Designing a minibinder against a Deinococcus aminoglycoside phosphotransferase domain protein

The target is the aminoglycoside phosphotransferase domain-containing protein from Deinococcus sp. KSM4-11.

Target sequence: MPGDLLVDTLWRDPTSAERLGLRLGELHAWLHAWHVPDAICQVLRLPDDAPVQGKALLHLDLHLLNVLVHGGQLGTVLDWEGARLGDARLDVARTLSILSVDPAILALSPEHRQAVRRLRRAYLEAYSRATEVTSDGLAPFLAWAGRYLIKDLSGKVEDGTLDPARRWTRAWLRRAAGQRPS

Starting binder sequence: MRLSEEAAREINRAIREGWEPWVRSRSSSSEERSEVPEDLRIYIRAIDVFEEFGEEGLDEFFEEADERR

This is the structural model for those sequences.
């Protein structure tokens, strides 16, 4: 039996936001710690991906439309088209930027936006508790993710709806620049 | 570059079979992880600040957080 999209589960019962976020964060941390089989690594190895270093399997598009819920459990992740190996923080930042400044998220009702906010908080809390990744901070990755979102949606949405992602990108670039010790 | 449908199914099988036991084992000793970063949790508040107060609010948030270091 096919499952329901995570987004549909959330709308059906917004009080589940924290529980679903917790599970998503745990799933994402597991994914980044999973020992990727050699056959999959060989398919994902790109000779020109030197800027994306690391060994974690990245989805790069993990959000409410790409996860199925089966009997109350997260069970299936969809749309692996952008998958690659790399730094787990790229993947976390992509998810956070989508859940914060994607035009589709910003167009939601206040009630649904609040549910997404609760899910996002629980997601990052659960990820941070479960992950083995040492953080020197997310700011440069959050800036990168904002640029990625703008590039991915350019020409597909009204351009003005990307202004929040532009503000997000600028803000995180400023934080990243202020953090760099010399 | 793209994963085959078979690879995607293999990953999803691994997800369904493996992640709960893994999470449970890590939760039993998560407090001893010296590198579990309070730093990631700061972004929960920081993103909320950005949403409510914009770019200037975020700048002020981190100025204050940095002063405590």
């Amino acid at each position: 039996m096919p499952g329901d999209l995570l987004v549909d589960t959330l709308w059906r019962d917004p009080t589940s936001a924290e529980r679903l976020g917790l599970r998503l964060g745990e799933l994402h941390a597991w994914l980044h710690a999973w020992h990727v089989p050699d056959a999959i690594c060989q398919v994902l190895r790109l000779p020109d991906d030197a800027p994306v270093q690391g060994k974690a399997l990245l989805h790069l598009d993990l959000h409410l439309l790409n996860v199925l819920v089966h009997g109350g459990q997260l069970g299936t992740v969809l749309d692996w088209e952008g998958a690659r190996l790399g730094d787990a923080r790229l993947d976390v930042a992509r998810t956070l930027s989508i859940l914060s400044v994607d035009p589709a998220i910003l167009a939601l009702s206040p009630e649904h936006r609040q549910a997404v906010r609760r899910l996002r908080r629980a997601y990052l809390e659960a990820y941070s508790r479960a992950t083995e990744v040492t953080s020197d901070g997310l700011a440069p990755f959050l800036a990168w993710a904002g640029r990625y979102l703008i590039k991915d949606l350019s020409g597909k949405v009204e351009d003005g709806t990307l202004d929040p992602a532009r503000r997000w990108t600028r803000a995180w670039l400023r934080r990243a620049a202020g953090q760099r010790p010399s | 570059m793209r994963l085959s449908e078979e690879a995607a199914r293999e990953i999803n099988r691994a997800i369904r079979e493996g992640w709960e036991p893994w999470v449970r084992s890590r939760s039993s000793s998560s407090e001893e992880r010296s590198e579990v970063p309070e730093d990631l949790r700061i972004y929960i508040r920081a993103i909320d600040v950005f949403e409510e107060f914009g770019e200037e609010g975020l700048d002020e948030f981190f100025e204050e957080a940095d002063e405590r270091r």

All structures and binding effects described here are computed predictions, which only experiments could confirm.

1. What does R16L+Y43V+F50T do to the starting binder, our first baseline? Binder Arg16 grazes target Gly75 and Thr76, Tyr43 rests against target Gly137, Leu138, Leu142 and Trp172, and Phe50 meets target Arg167, Trp168 and Ala171. The mutant ranks far lower. Leu16 contacts target Gly75, but Val43 hardly reaches its neighbours and loses tyrosine's hydrogen bond to the Leu138 backbone, while Thr50 keeps only Trp168. The shorter side chains probably leave hydrophobic surface uncovered.

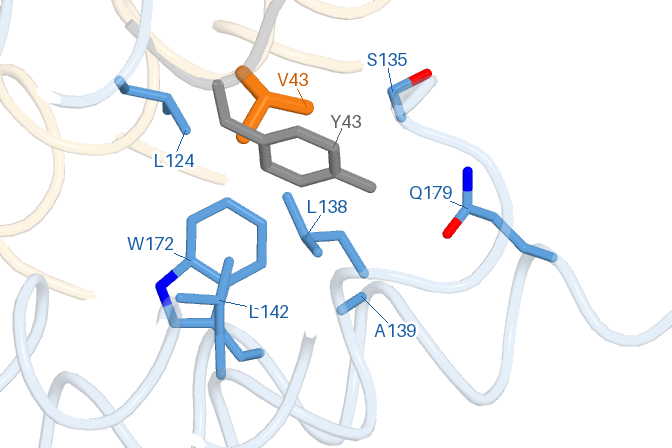
Y43V beside target Leu138, Leu142 and Trp172, with the old side chain in gray, the new one in orange and target residues in blue. Only one of the repeated predictions is pictured each time, with dashes for its possible hydrogen bonds; the discussion ignores those that don't recur across predictions.

2. How does R33E+I47Q+L58Y fare? Binder Arg33 brushes target Arg129, Ile47 in helix 2 contacts target Leu96, Arg120 and Trp168, and Leu58 in helix 3 covers target Ala171 and Trp172. The combination is predicted to be very harmful. Glu33 has no lasting partner, Gln47 trades target Leu96 for Ser100, and Tyr58 shifts to Trp168. A polar amide may suit the greasy site at position 47 poorly, though the edits cannot be judged separately.

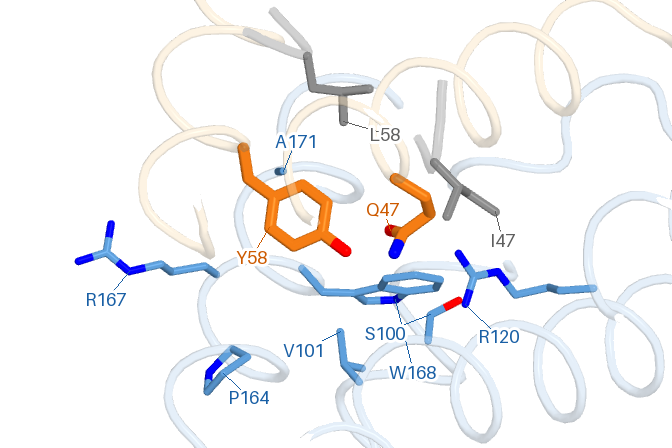
I47Q and L58Y with target Ser100, Arg120, Trp168 and Ala171.

3. What follows from A8W+A14G+F50S+L58F? In binder helix 1, Ala8 skims target Trp80 and Ala14 sits against target Trp30 and Trp34. Binder Phe50 and Leu58 cover the target helix bearing Trp168 and Trp172. This mutant ranks lower. Trp8 spreads over target Asp79, Trp80 and Glu81, and Phe58 adds target Arg175, but Gly14 and Ser50 nearly lose their tryptophan partners. Those losses may outweigh the gains, and glycine can also destabilize a helix.

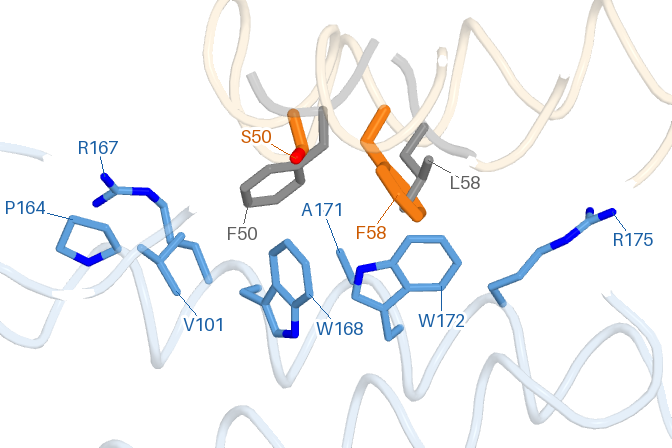
L58F and F50S with target Arg167, Trp168, Ala171, Trp172 and Arg175.

4. Where does M1W+A14K+L58M+F62E rank? Binder Met1 lies along target Leu44, Arg45 and Leu46, Ala14 meets target Trp30 and Trp34, and Leu58 and Phe62 share target Trp172. It ranks far below the baseline. Trp1 contacts target Val43, Leu44 and Ala83, Lys14 retains alanine's partners, and Met58 loses target Ala171. Glu62 forms a salt bridge with target Arg175 but leaves Trp172, so an ion pair may be a poor replacement for aromatic contact here.

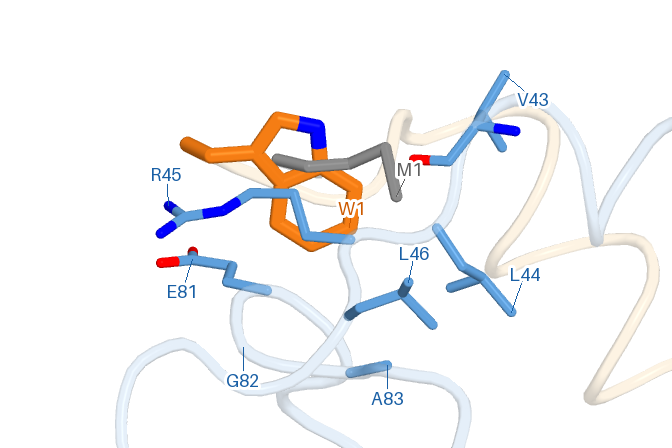
M1W among target Val43, Leu44, Arg45, Leu46 and Ala83.

5. What is the effect of V36A+Y43N+D59Q? Binder Val36, in a loop, touches target Arg129, Tyr43 spans target Leu138 and Trp172, and Asp59 pairs with target Arg174. These edits are expected to hurt. Ala36 and Asn43 make only faint contacts, and Gln59 stays beside target Arg174 without a charge to match it. Reduced reach at position 43 and the missing salt bridge are both plausible causes.

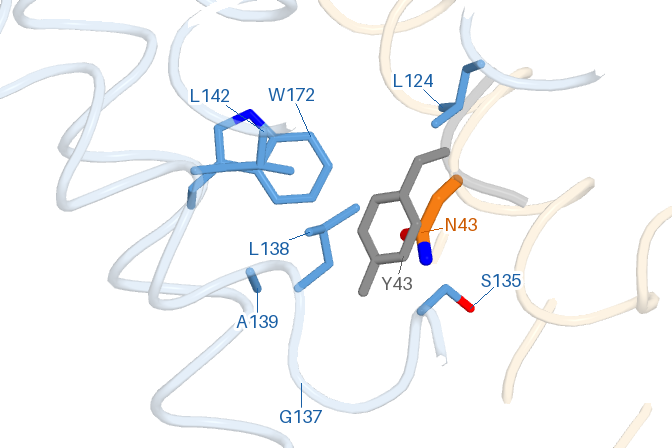
Y43N near target Ser135, Leu138 and Trp172.

6. How does P37L+Y43F+E51Q compare? Binder Pro37 grazes target Ser128, Tyr43 hydrogen-bonds to the target Leu138 backbone, and Glu51 pairs with target Arg117 and Arg120. The set is predicted to be harmless, ranking about level, and the baseline stays. Leu37 meets target Ser128 and Arg129, and Gln51 hydrogen-bonds to target Arg120 and the Ser100 backbone. Phe43 loses its hydrogen bond but keeps target Leu138, Leu142 and Trp172, suggesting that filling this site can be enough.

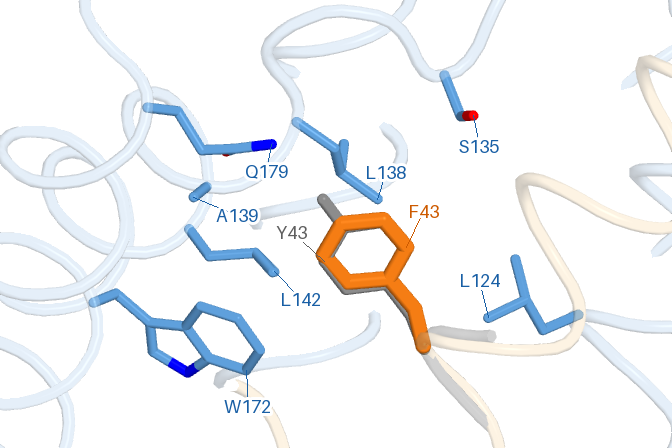
Y43F with target Leu138, Leu142 and Trp172.

7. What happens with I11M+N12L+R33Y+L58M? Binder Ile11 nestles among target Trp34, Ile40, Leu57 and Trp80, and Asn12 hydrogen-bonds to the target Val77 backbone. Arg33 skims target Arg129, and Leu58 contacts target Ala171 and Trp172. The mutant is predicted to be harmful. Met11 loses target Trp34, and Leu12 exchanges the hydrogen bond for contact with Trp80. Tyr33 settles on target Arg129 and Met58 keeps leucine's partners, so the helix 1 edits are the likelier cause.

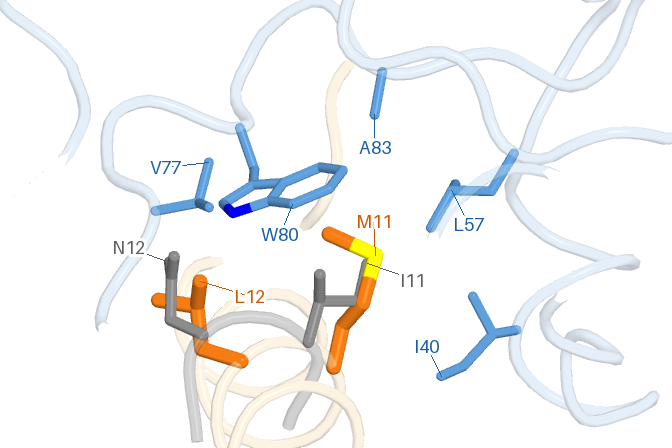
I11M and N12L near target Ile40, Leu57, Val77 and Trp80, with the old binder overlaid on the new pose.

8. What does A14L+W19E+I47S+D48R change? Binder Ala14 touches target Trp30 and Trp34, and Trp19 lies across target Arg23, Glu26, Leu27 and Trp30. Ile47 reaches target Leu96 and Trp168, while Asp48 pairs with target Arg120 and Arg121. The edits are expected to hurt badly. Leu14 keeps its partners, but Glu19 has no stable contact, Ser47 scarcely reaches the target, and Arg48 sits beside target Arg117. Lost hydrophobic contact and repulsion between positive charges probably both contribute.

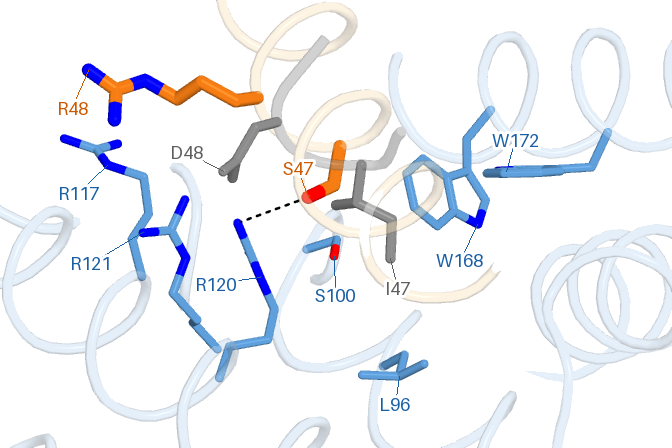
I47S and D48R with target Leu96, Arg117, Arg120, Arg121 and Trp168.

9. How does the binder respond to V23N+E35N+E51W? Its Val23 touches target Glu26, Glu35 has no regular partner, and Glu51 forms salt bridges with target Arg117 and Arg120. The result ranks lower. Asn23 hydrogen-bonds to target Gln73, Asn35 brushes target Arg129, and Trp51 spreads across target Ser100, Leu106, Arg113, Arg117 and Arg120. Since uncharged Gln51 is tolerated in mutant 6, tryptophan's bulk or the edit at position 23 may matter more than the lost charge.

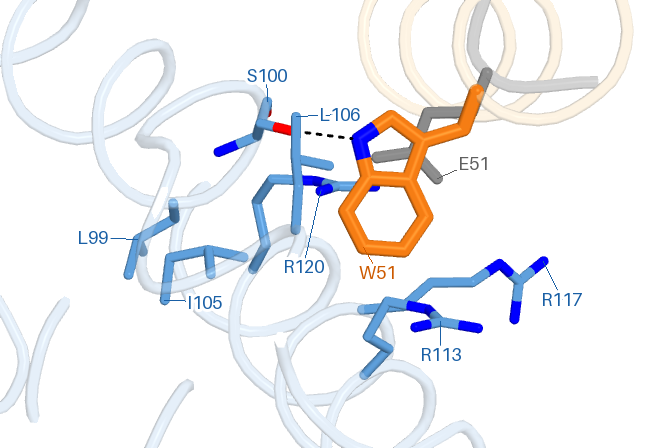
E51W among target Ser100, Leu106, Arg113, Arg117 and Arg120.

10. What comes of I15M+W19Y+R33W+D48E? Binder Ile15 and Trp19 share target Leu27 and Trp30, Arg33 grazes target Arg129, and Asp48 pairs with target Arg120 and Arg121. This mutant ranks about the same, so its edits are predicted to be harmless but are not kept. Met15 retains isoleucine's partners, Tyr19 contacts target Glu26 and Leu27 and hydrogen-bonds to the Arg23 backbone, Trp33 stays peripheral, and Glu48 pairs with target Arg121. Similar chemistry probably preserves the main interactions.

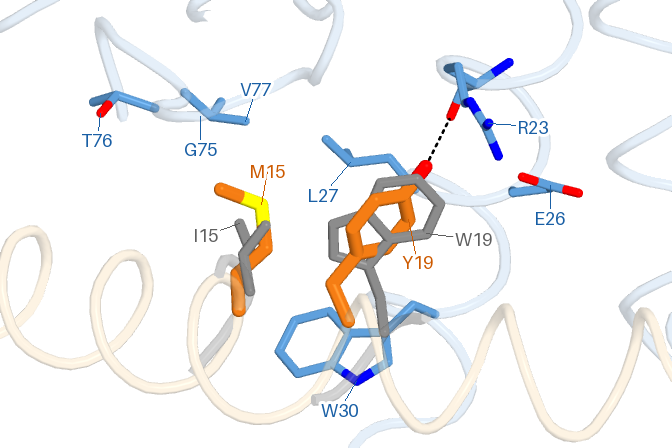
W19Y and I15M with target Arg23, Glu26, Leu27, Trp30 and Val77.

11. Where does A8L+E35Q+Y43I+F62D stand? Binder Ala8 lightly touches target Trp80, Glu35 is unengaged, Tyr43 spans target Leu138 and Trp172, and Phe62 covers target Trp172 and Arg175. It is predicted to be very harmful. Leu8 rests on target Trp80 and Gln35 remains free. Ile43 keeps only target Trp172, while Asp62 leaves that ring and pairs with Arg175. As in mutants 1 and 4, short reach at position 43 and an acid at 62 are likely liabilities.

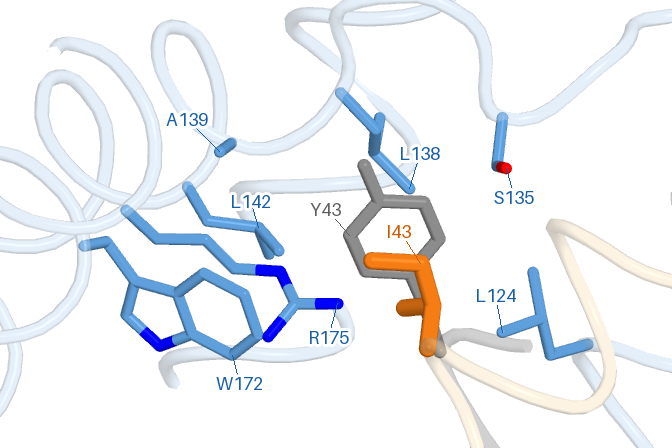
Y43I beside target Leu138, Leu142 and Trp172.

12. What about R26Q+I44M+A46L? Binder Arg26 pairs with target Glu132 and hydrogen-bonds to the Ala130 backbone. Ile44 contacts target Arg121, Leu124 and Glu125, and Ala46 skims target Trp172. The mutant ranks far lower. Gln26 loses its hold on the target, whereas Met44 keeps the same partners and Leu46 leans on target Trp172. Losing the arginine's polar interactions is the most visible explanation, although added bulk in helix 2 could also contribute.

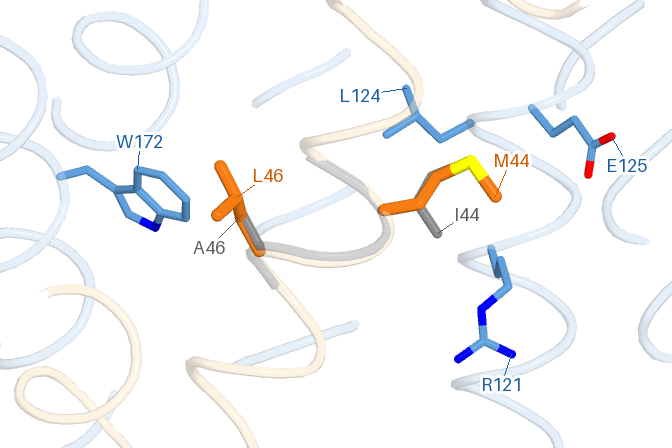
I44M and A46L with target Arg121, Leu124, Glu125 and Trp172.

13. How does I11G+A14L+W19D turn out? Binder Ile11 sits among target Trp34, Ile40, Leu57 and Trp80, while Ala14 and Trp19 both meet target Trp30. These helix 1 edits are expected to hurt. Gly11 makes only glancing contact, Leu14 holds target Trp34 alone, and Asp19 finds no lasting partner. As with Glu19 in mutant 8, an acid seems ill suited to a hydrophobic surface bordered by target Glu26, and removing the side chain at position 11 probably adds to the cost.

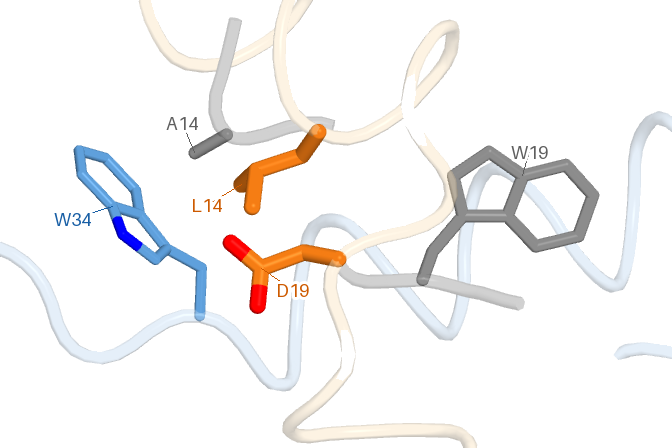
W19D and A14L with target Trp34, the old binder superimposed on the new pose.

14. What results from D39E+L40V+Y43E? In binder helix 2, Asp39 brushes target Ser135, Leu40 contacts target Ser128, Ser135 and Leu138, and Tyr43 spans target Leu138 and Trp172. The mutant ranks higher and becomes the baseline. Glu39 reaches target Asp136 and Gly137, pairs with Arg175 and hydrogen-bonds to Gln179. Val40 meets target Leu124, Ser128 and Thr134. Glu43 keeps target Gly137, Leu138 and Trp172 and hydrogen-bonds to the backbone of Leu138 and Ala139. Glutamate apparently offers the reach that valine, asparagine and isoleucine lack here, though the gain belongs to the edits jointly.

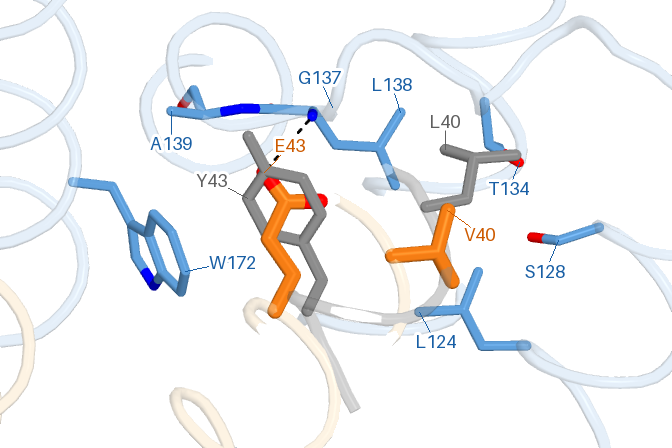
Y43E and L40V with target Leu124, Ser128, Leu138, Ala139 and Trp172.

15. What does V36A+E39K+E55K do to this new baseline? Binder Val36 touches target Glu125 and Arg129, Glu39 pairs with target Arg175, and Glu55 pairs with target Arg170 and Arg174. The combination is expected to hurt greatly. Ala36 only grazes target Glu125, Lys39 moves to target Thr134, and Lys55 touches target Ala171 with its charge near Arg174. The likely problem is that both charge reversals remove salt bridges to an arginine-rich target helix.

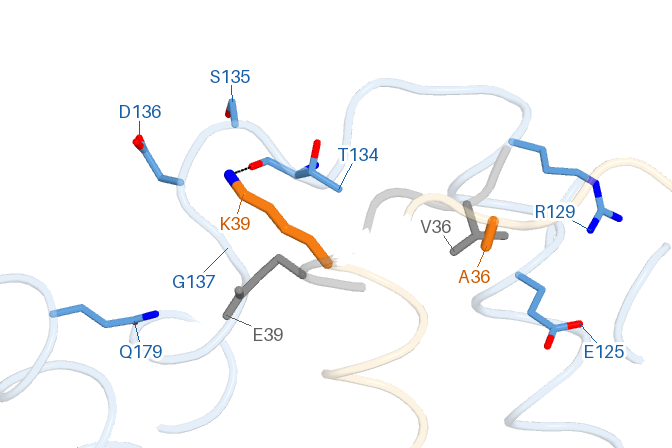
E39K and V36A near target Glu125, Arg129, Thr134 and Gln179.

16. How does M1S+R16F+S27R+L58M fare? In the baseline, binder Met1 touches target Val43, Arg16 skims target Gly75, Ser27 has no regular partner, and Leu58 rests on target Trp172. The set is predicted to be helpful and is carried forward. Ser1 meets target Glu81, Phe16 makes no stable contact, and Met58 covers target Ala171 and Trp172. Arg27 pairs with target Glu26, despite lying near target Arg23, which gains a salt bridge to binder Glu20. The new ion pairs may explain the gain, but no edit is isolated, and L58M also appears in lower-ranking mutants.

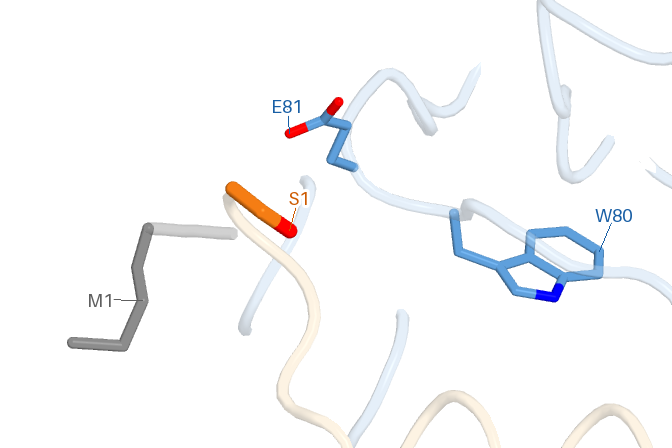
M1S beside target Trp80 and Glu81, with the old binder overlaid on the new pose.

The best design overall is mutant 16, which carries M1S+R16F+S27R+D39E+L40V+Y43E+L58M and ranks higher than the start, with a confidently predicted interface.

Final binder sequence: SRLSEEAAREINRAIFEGWEPWVRSRRSSSEERSEVPEEVRIEIRAIDVFEEFGEEGMDEFFEEADERR

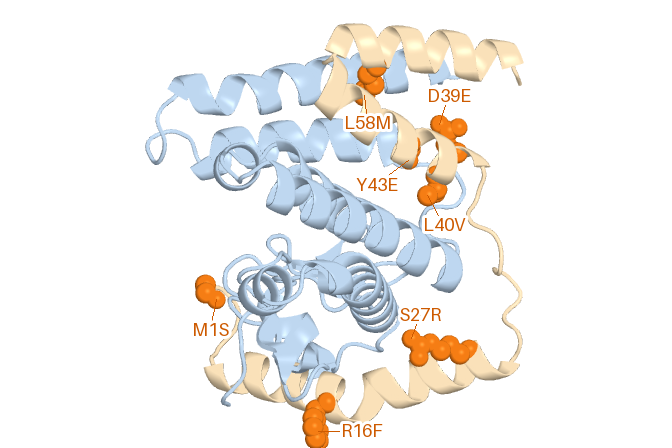
The whole final complex, with the target in pale blue, the binder in pale orange and side chains that differ from the start as orange spheres.

Along binder helix 1, the predictions favor hydrophobic side chains at positions 11 and 15 and an aromatic one at 19, covering the target surface around Trp30, Trp34 and Trp80. Polar residues flank them: binder Asn12 and Arg26 hydrogen-bond to the target backbone, while Glu20 and Arg27 complement target Arg23 and Glu26.

In helices 2 and 3, they favor hydrophobic residues at 47, 50, 58 and 62 against target Trp168 and Trp172, with acids at 39, 48, 55 and 59 facing target arginines. Position 51 accepts glutamate or glutamine. Position 43 appears to need a side chain that reaches both target Leu138 and Trp172, as tyrosine, phenylalanine and glutamate do.

Because every mutant combines edits, these preferences are inferences. On that basis, the predictions favor avoiding short side chains at 43, small or polar ones at 11, 47 and 50, acids at 19 and 62, and positive charges at 39, 48 and 55.